Interviewer: The starting design is an antibody Fv against a filamentous hemagglutinin family N-terminal domain-containing protein from Actinomycetes.

The target sequence is MFAPVDSAFAKIDAATIEKLKTDDALLTKILTYHVVPGQISPDKIAGDQKSVQTGTVKVTGSGNVIKVNDANVICGGVKTANATVYLIDSVLMPA

The starting design is VH: EVQLVESGGGLVQPGGSLRLSCAASGYTSGAYNMNWVRQAPGKGLEWMGWIVALFGLIIYADSVKGRFTFSLDTSKSTAYLQMNSLRAEDTAVYYCARRDIIRREQYWGQGTLVTVSS VL: DIQMTQSPSSLSASVGDRVTITCKASQNISNWLAWYQQKPGKAPKALIYSASSLQSGVPYRFSGSGSGTDFTLTISSLQPEDFATYYCQQIRYSPYTFGQGTKVEIK

Folding the sequences together gives this model.
């Protein structure tokens, strides 16, 4: 799961934020684009990953320099009971 | 199985404040929406707003905007509803409801009664 | 705001009857509609999501249909435990409004 940090939302224009607040179909599309099925460790996350939204996210790099599409991974591979969480510096937008 | 337990309800005077808690247990992904819904005695359901856990986005219904504040402590799997400047018309059973965005199923707490009366 | 209008407001039916409850939205909400059952003194229980998808653990006698503005909850064979008030809710556009409820009484 790719979780945007608070500063990632500052990069989105106000009109888009208002649309996310009022249009649940759009919000759900974007939320599910941040979720990849399974618990995928940092050593296996690289490559094309299919989101729950069905769109592909492209994970590139290794070690300290990992990107998801154009977003930088700030903190990654945090395992929870239900997910492996990667913190990212931008919101992922499906095509 | 997700279980939700509301607490913090009680009797409060008009103009007073109260904080409700909604503790979640069981399956707890970070991909959910937490809703607050209230029901005045003998009335229907009123949506009060929600918080999107993954994005931290918060939306309030107009009836509570400015007086109520939602927050979420993900480390404790607990949502909070801070109610200020309470009015008699805020008397209701307050529910939290969680919608998982992956499974799309909903789970409701049993509710906590708030009575605003002099 | 999207208004949700349920019909009827109340009904009485016998065990084994087919019961139909309708919900009408004031504008197109596609399939972003949920149905809930609430028994006296209890929390609402989700029955249907996405207009027609049955929530896990809900008996198959419950079904939902519709898209756009007109939606239907059907109980194919009413059981004594189905005495309750039923609500629809649209979740397409905030604020996510509920219908006024339909009370089902068993004769």
């Amino acid at each position: 799961m790719f979780a945007p940090v608070d500063s990632a939302f500052a990069k989105i224009d106000a009109a888009t934020i208002e649309k996310l607040k009022t249009d649940d179909a759009l919000l759900t599309k974007i939320l599910t684009y941040h979720v990849v099925p399974g618990q995928i460790s940092p050593d296996k996350i690289a490559g094309d990953q299919k989101s729950v939204q069905t769109g592909t996210v492209k994970v590139t790099g290794s070690g300290n320099v990992i990107k998801v599409n154009d977003a930088n991974v700030i903190c990654g591979g945090v395992k929870t009971a239900n997910a492996t969480v990667y913190l990212i510096d931008s919101v992922l937008m499906p095509a | 199985e997700v279980q939700l337990v509301e607490s913090g309800g009680g009797l409060v005077q008009p103009g007073g404040s109260l904080r409700l808690s909604c503790a979640a247990s069981g399956y707890t992904s970070g991909a959910y929406n937490m809703n607050w819904v209230r029901q005045a005695p003998g009335k229907g359901l009123e949506w009060m707003g929600w918080i999107v856990a993954l994005f931290g986005l918060i939306i309030y219904a107009d009836s509570v905007k400015g007086r109520f504040t939602f927050s979420l402590d993900t480390s404790k799997s607990t949502a909070y509803l801070q109610m200020n400047s309470l009015r008699a018309e805020d008397t209701a059973v307050y529910y939290c409801a969680r919608r998982d965005i992956i499974r799309r199923e909903q789970y409701w707490g049993q509710g906590t009664l708030v009575t605003v009366s002099s | 705001d999207i208004q949700m209008t349920q019909s009827p407001s109340s009904l009485s039916a016998s065990v084994g009857d087919r019961v139909t409850i309708t919900c009408k939205a004031s504008q197109n909400i596609s399939n972003w509609l949920a149905w809930y059952q609430q028994k006296p003194g209890k929390a609402p229980k989700a029955l249907i999501y996405s207009a027609s998808s049955l929530q896990s653990g809900v008996p198959y006698r419950f079904s939902g249909s519709g898209s756009g503005t007109d939606f239907t909850l059907t109980i194919s064979s009413l059981q004594p435990e189905d005495f309750a008030t039923y609500y629809c809710q649209q979740i397409r556009y905030s604020p996510y409004t509920f219908g006024q409820g339909t009370k089902v009484e068993i004769k």

How does it sit?

Designer: Heavy CDR-H2 covers a hydrophobic patch around target Phe9, Leu27, Ile30 and Leu31. Beside it, heavy Arg99 and light CDR-L3 engage the acidic pair, target Asp23 and Asp24. Numbering runs sequentially along each chain. Every structure and outcome here is computed rather than measured.

Interviewer: What happens to binding with light R92D?

Designer: It likely goes down. In CDR-L3, light Arg92 forms a salt bridge with target Asp23, makes a backbone hydrogen bond with Asp24 and touches Ala25. The variant has no reliable pose, plausibly because aspartate brings negative charge to an acidic spot.

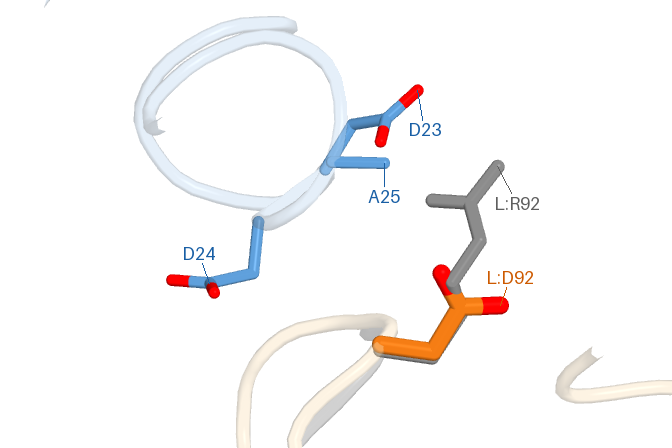
Light R92D, overlaid on the earlier pose near target Asp23, Asp24 and Ala25, with the old side chain gray, the new one orange and target residues blue. Here and below, any dashes link polar atoms that lie close in one sampled model; a bond that most other predictions lack is treated as absent in the text.

Interviewer: Is light S94M expected to increase affinity?

Designer: No, a decrease is expected. Light Ser94 hydrogen-bonds to the backbone of target Lys21 and pairs backbone to backbone with Thr22. With methionine, the placement becomes uncertain. I infer that a small polar side chain suits this close approach.

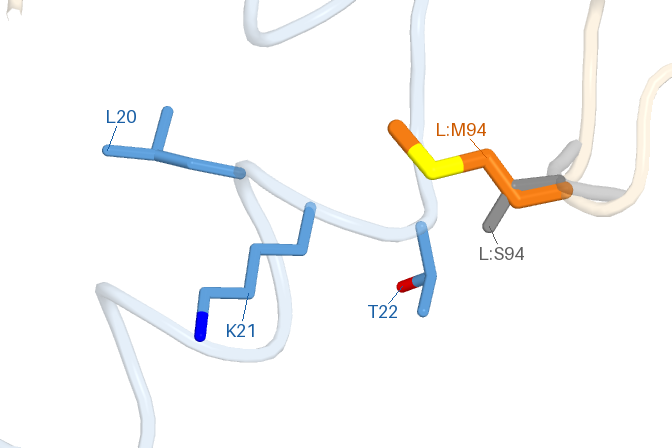
Light S94M, overlaid on the earlier pose near target Leu20, Lys21 and Thr22.

Interviewer: Does heavy F55I make a better or worse binder?

Designer: A worse one, by prediction. Heavy Phe55 nestles among target Pro4, Phe9, Leu27, Ile30, Leu31 and His34. Isoleucine yields no dependable pose, suggesting that hydrophobicity alone cannot replace the broad ring.

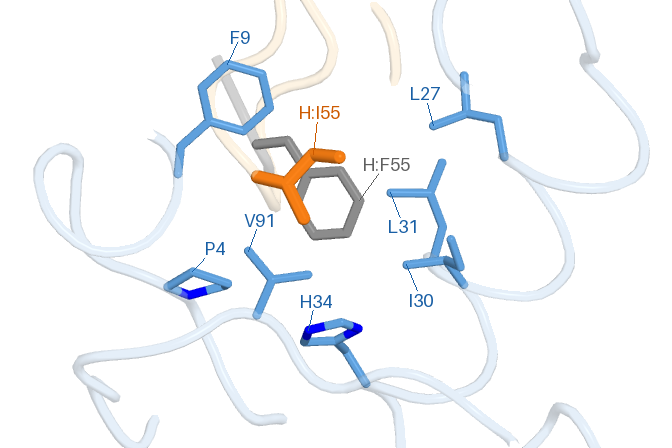
Heavy F55I amid target Pro4, Phe9, Leu27, Ile30, Leu31 and His34.

Interviewer: Does heavy R99S give the target a stronger partner than the current lead?

Designer: No, a weaker one is predicted. Heavy Arg99, in CDR-H3, forms a salt bridge with target Asp24. Serine has neither the charge nor the reach, which may explain why this design finds no convincing fit.

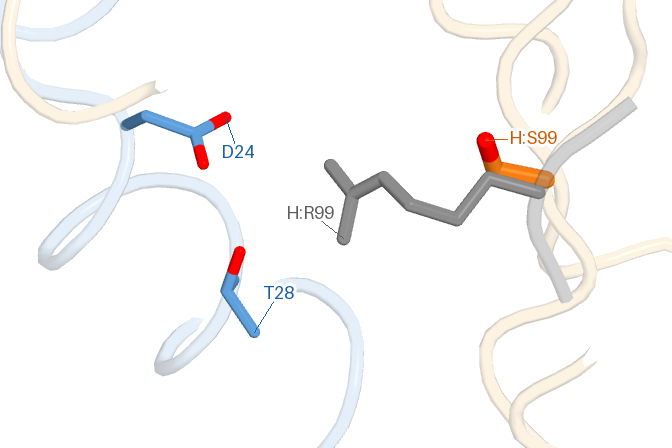
Heavy R99S near target Asp24 and Thr28.

Interviewer: Light R92W would impair recognition. True?

Designer: True, as modelled. Tryptophan offers packing surface but cannot form the salt bridge with target Asp23, and the pose is unresolved. Both replacements here remove the positive charge, so that probably matters.

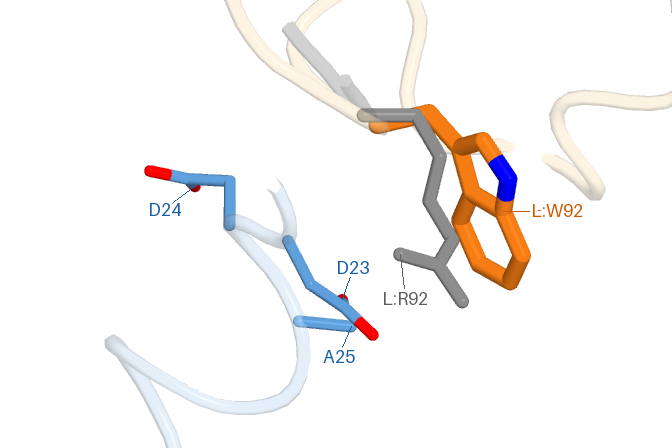
Light R92W, overlaid on the earlier pose near target Asp23, Asp24 and Ala25.

Interviewer: Where does binding go with heavy F55T?

Designer: Likely down. Threonine is small and partly polar, and presumably underfills the hydrophobic pocket that heavy Phe55 occupies. No trustworthy pose emerges, so the starting design remains the current lead.

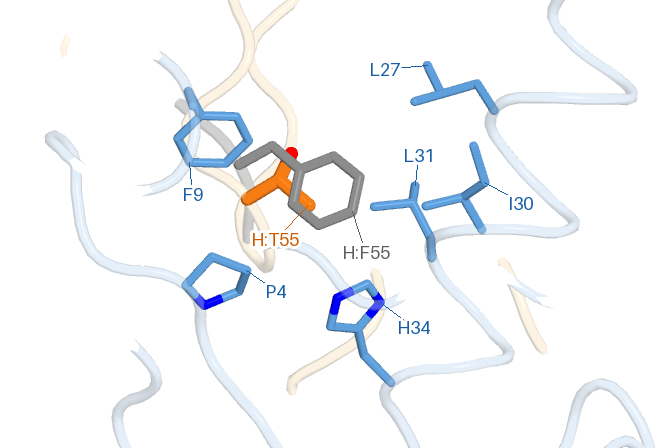
Heavy F55T amid target Pro4, Phe9, Leu27, Ile30, Leu31 and His34.

Interviewer: Should heavy A31V raise affinity?

Designer: Yes, an increase is expected. In CDR-H1, heavy Ala31 only grazes target Met1 and Val35, whereas valine packs against target Leu31, probably filling spare room. Heavy Trp50 also gains target Lys21, and heavy Ile101 gains target Thr28. This becomes the current lead.

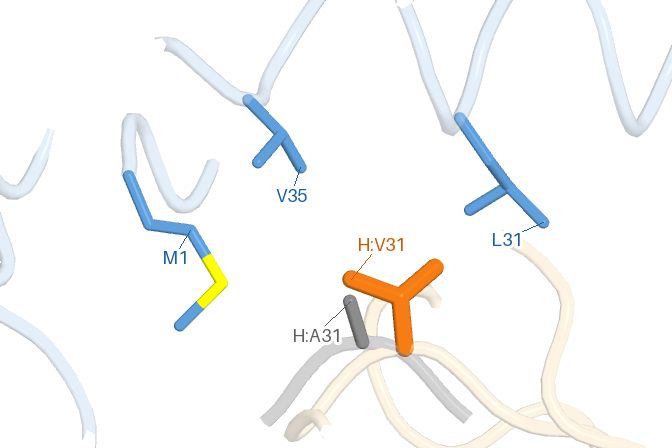
Heavy A31V near target Met1, Leu31 and Val35.

Interviewer: Is the binder better or worse with heavy W50F?

Designer: Better, in the prediction. Heavy Trp50 touches target Lys21 and Leu27, while phenylalanine keeps only Leu27. The smaller ring seems to let CDR-H2 resettle: heavy Val52 reaches target Leu27, and heavy Leu54 picks up Pro4 and His34 as heavy Phe55 releases them. The replacement joins heavy A31V in the current lead.

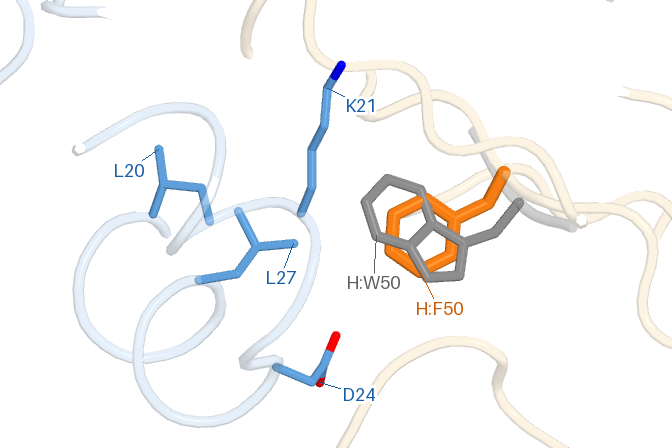
Heavy W50F near target Leu20, Lys21, Asp24 and Leu27.

Interviewer: Does heavy L54F make a stronger partner than the current lead?

Designer: No, it is predicted to be weaker. Heavy Leu54 fits against target Ala3, Pro4, Leu31 and His34. Phenylalanine trades these for Met1, suggesting that the rigid ring cannot use leucine's niche.

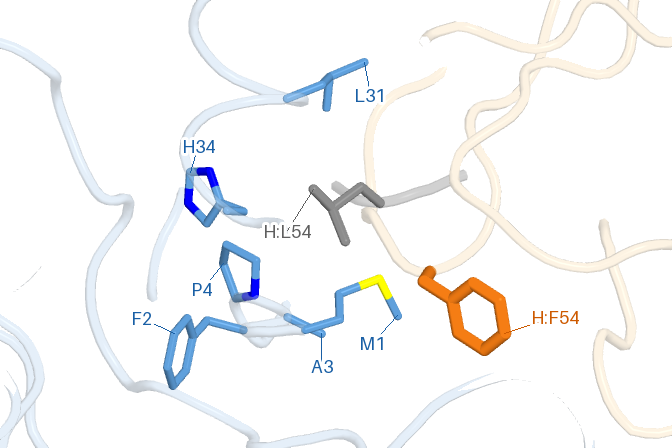
Heavy L54F near target Met1, Ala3, Pro4, Leu31 and His34.

Interviewer: Is it true that light S94W would impair recognition?

Designer: Yes, severely, according to the prediction. Tryptophan loses serine's hydrogen bond to target Lys21, although it keeps the Thr22 backbone bond, packs along Leu20, Lys21, Thr22 and Leu27, and hydrogen-bonds to Asp24. Meanwhile, heavy Tyr27 and Thr28 let go of target Asn82. The bulk may gain local contacts by shifting the whole Fv.

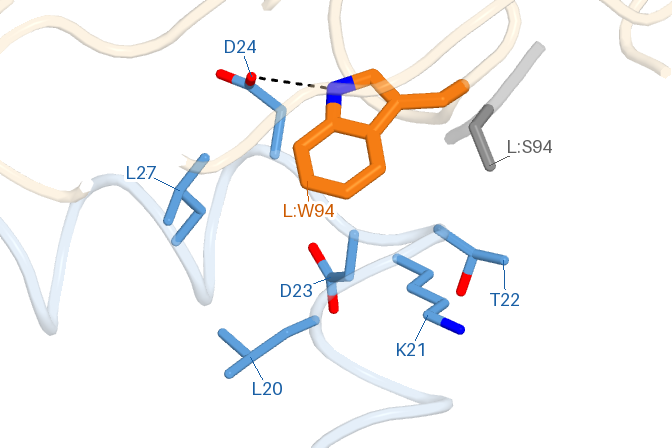
Light S94W near target Leu20, Lys21, Thr22, Asp24 and Leu27.

Interviewer: What does heavy I102M do to binding?

Designer: It likely drops sharply. Heavy Ile102, in CDR-H3, rests on target Thr32 and Val35. Methionine reaches the target's Val52 instead, and the contacts with target Asn82 disappear again. A compact, branched side chain may seat this loop better.

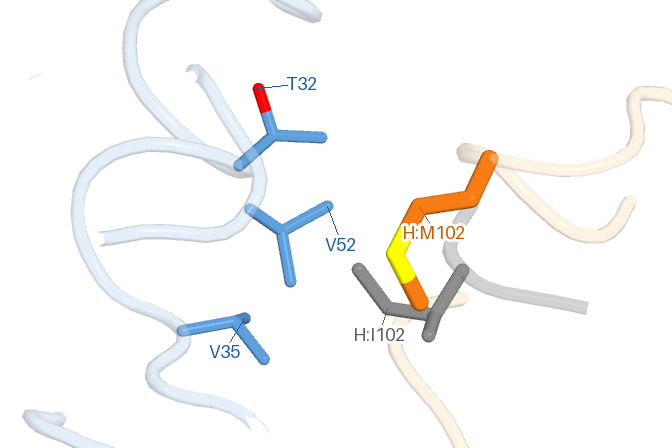
Heavy I102M near target Thr32, Val35 and Val52.

Interviewer: Is higher affinity expected from heavy F55R?

Designer: No, a large decrease is expected. In the current lead, heavy Phe55 lies against target Phe9, Leu27, Ile30 and Leu31. Arginine would put a charge among these hydrophobic residues, a likely reason the design has no credible pose.

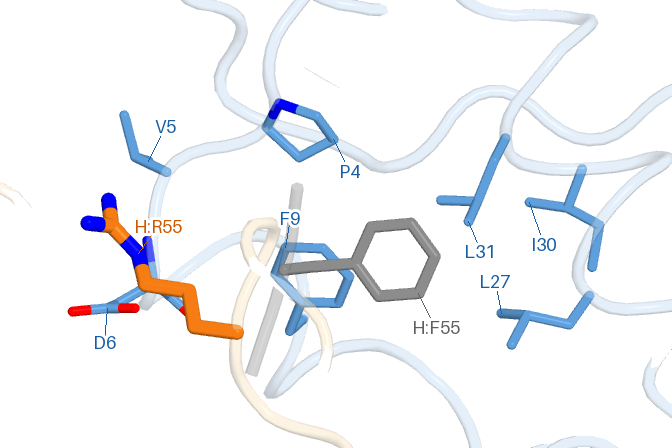
Heavy F55R near target Phe9, Leu27, Ile30 and Leu31.

Interviewer: Does heavy G30L leave a better or worse binder?

Designer: A better one is predicted. Heavy Gly30 has no lasting target contact, while leucine packs against target Met1, apparently extending the hydrophobic interface at its edge. Heavy Phe55 regains target Pro4 and His34, though heavy Leu57 loses target Leu27. The current lead now includes this replacement too.

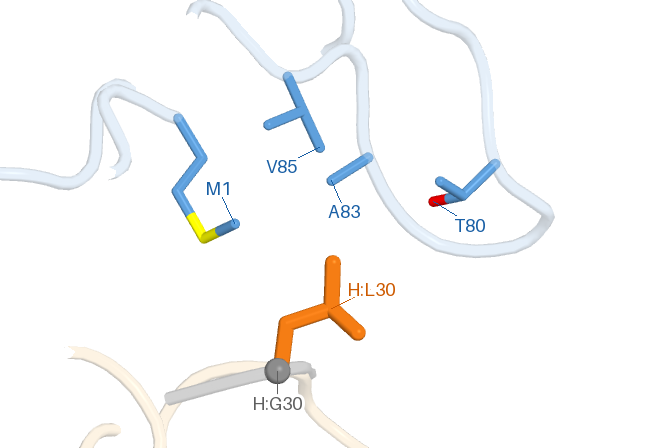
Heavy G30L near target Met1, Thr80, Ala83 and Val85.

Interviewer: Would heavy F50W give a stronger partner than the current lead?

Designer: No, a far weaker one, as computed. Tryptophan again adds target Lys21 to its Leu27 contact, but heavy Val52 loses target Leu27 and heavy Leu54 loses Pro4 and His34. That mirrors the earlier exchange, supporting the idea that the larger ring hinders its neighbors' packing.

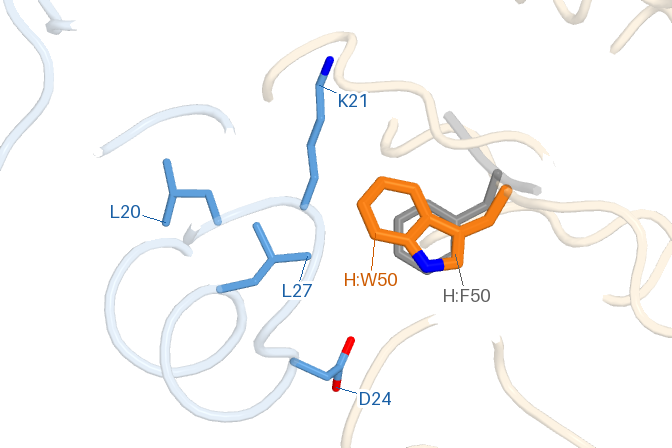
Heavy F50W near target Leu20, Lys21, Asp24 and Leu27.

Interviewer: Heavy N33L would impair recognition. True?

Designer: True, and the predicted loss is large. At this CDR-H1 position, asparagine and leucine both merely brush target Asp24, Leu27 and Leu31. Heavy Val52 loses target Leu27, and light Tyr96 gains a hydrogen bond to target Asp24, but these changes do not explain so large a fall.

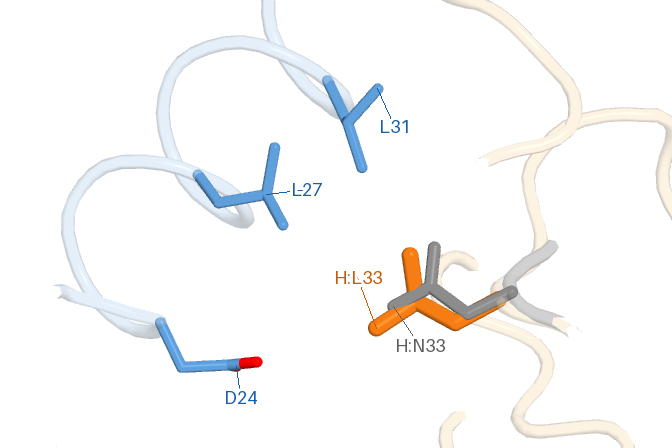
Heavy N33L near target Asp24, Leu27 and Leu31.

Interviewer: What happens to binding with heavy V52E?

Designer: It likely stays about the same. Heavy Val52 touches target Leu27 and Leu31. Glutamate keeps Leu31, while heavy Leu57 takes up target Leu27, perhaps compensating. The replacement is not carried forward.

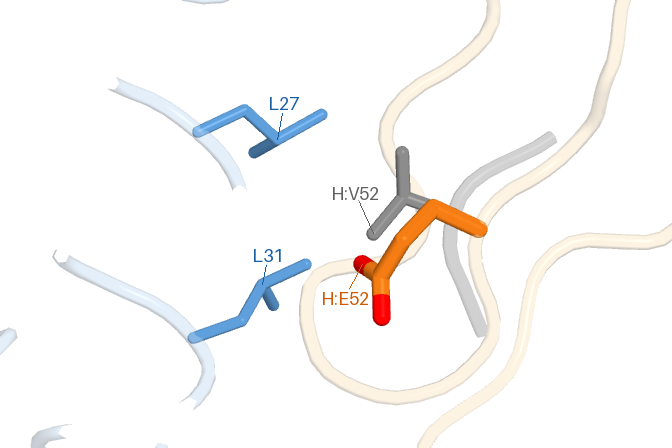
Heavy V52E near target Leu27 and Leu31.

Interviewer: Which design is best overall?

Designer: The one combining heavy G30L, A31V and W50F. It is predicted to bind far better than the start, with moderate confidence in the interface.

Its sequence is VH: EVQLVESGGGLVQPGGSLRLSCAASGYTSLVYNMNWVRQAPGKGLEWMGFIVALFGLIIYADSVKGRFTFSLDTSKSTAYLQMNSLRAEDTAVYYCARRDIIRREQYWGQGTLVTVSS VL: DIQMTQSPSSLSASVGDRVTITCKASQNISNWLAWYQQKPGKAPKALIYSASSLQSGVPYRFSGSGSGTDFTLTISSLQPEDFATYYCQQIRYSPYTFGQGTKVEIK

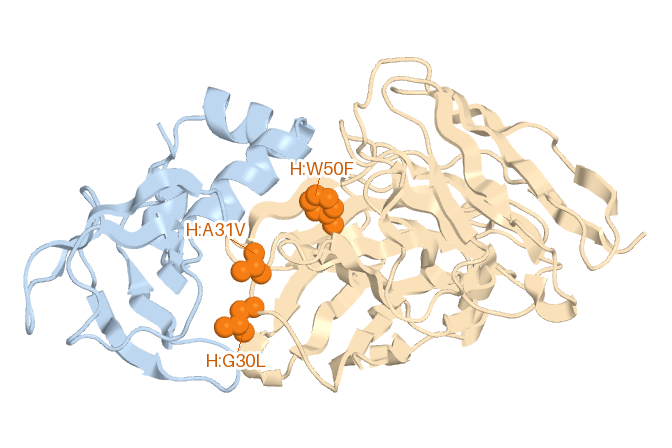
The final complex, with the target pale blue, the binder pale orange and side chains that differ from the start as orange spheres.

Interviewer: What does this target want from a binder?

Designer: The predictions favor well-fitted hydrophobic packing beside a polar anchor. Heavy Phe55 supplies an aromatic ring for the central pocket, supported by heavy Leu54 and the moderately sized ring of heavy Phe50. Aliphatic side chains at heavy Leu30, Val31 and Ile102 cover target Met1, Leu31 and Val35, respectively. Light Arg92 and heavy Arg99 provide positive charges for target Asp23 and Asp24, while small, polar light Ser94 meets the target backbone.

They also favor keeping heavy Asn33, whereas heavy position 52 tolerates glutamate. The things to avoid are removing either arginine's charge, replacing the heavy Phe55 ring, swapping heavy Ile102 for methionine, and adding bulk at heavy positions 50 and 54 or light position 94.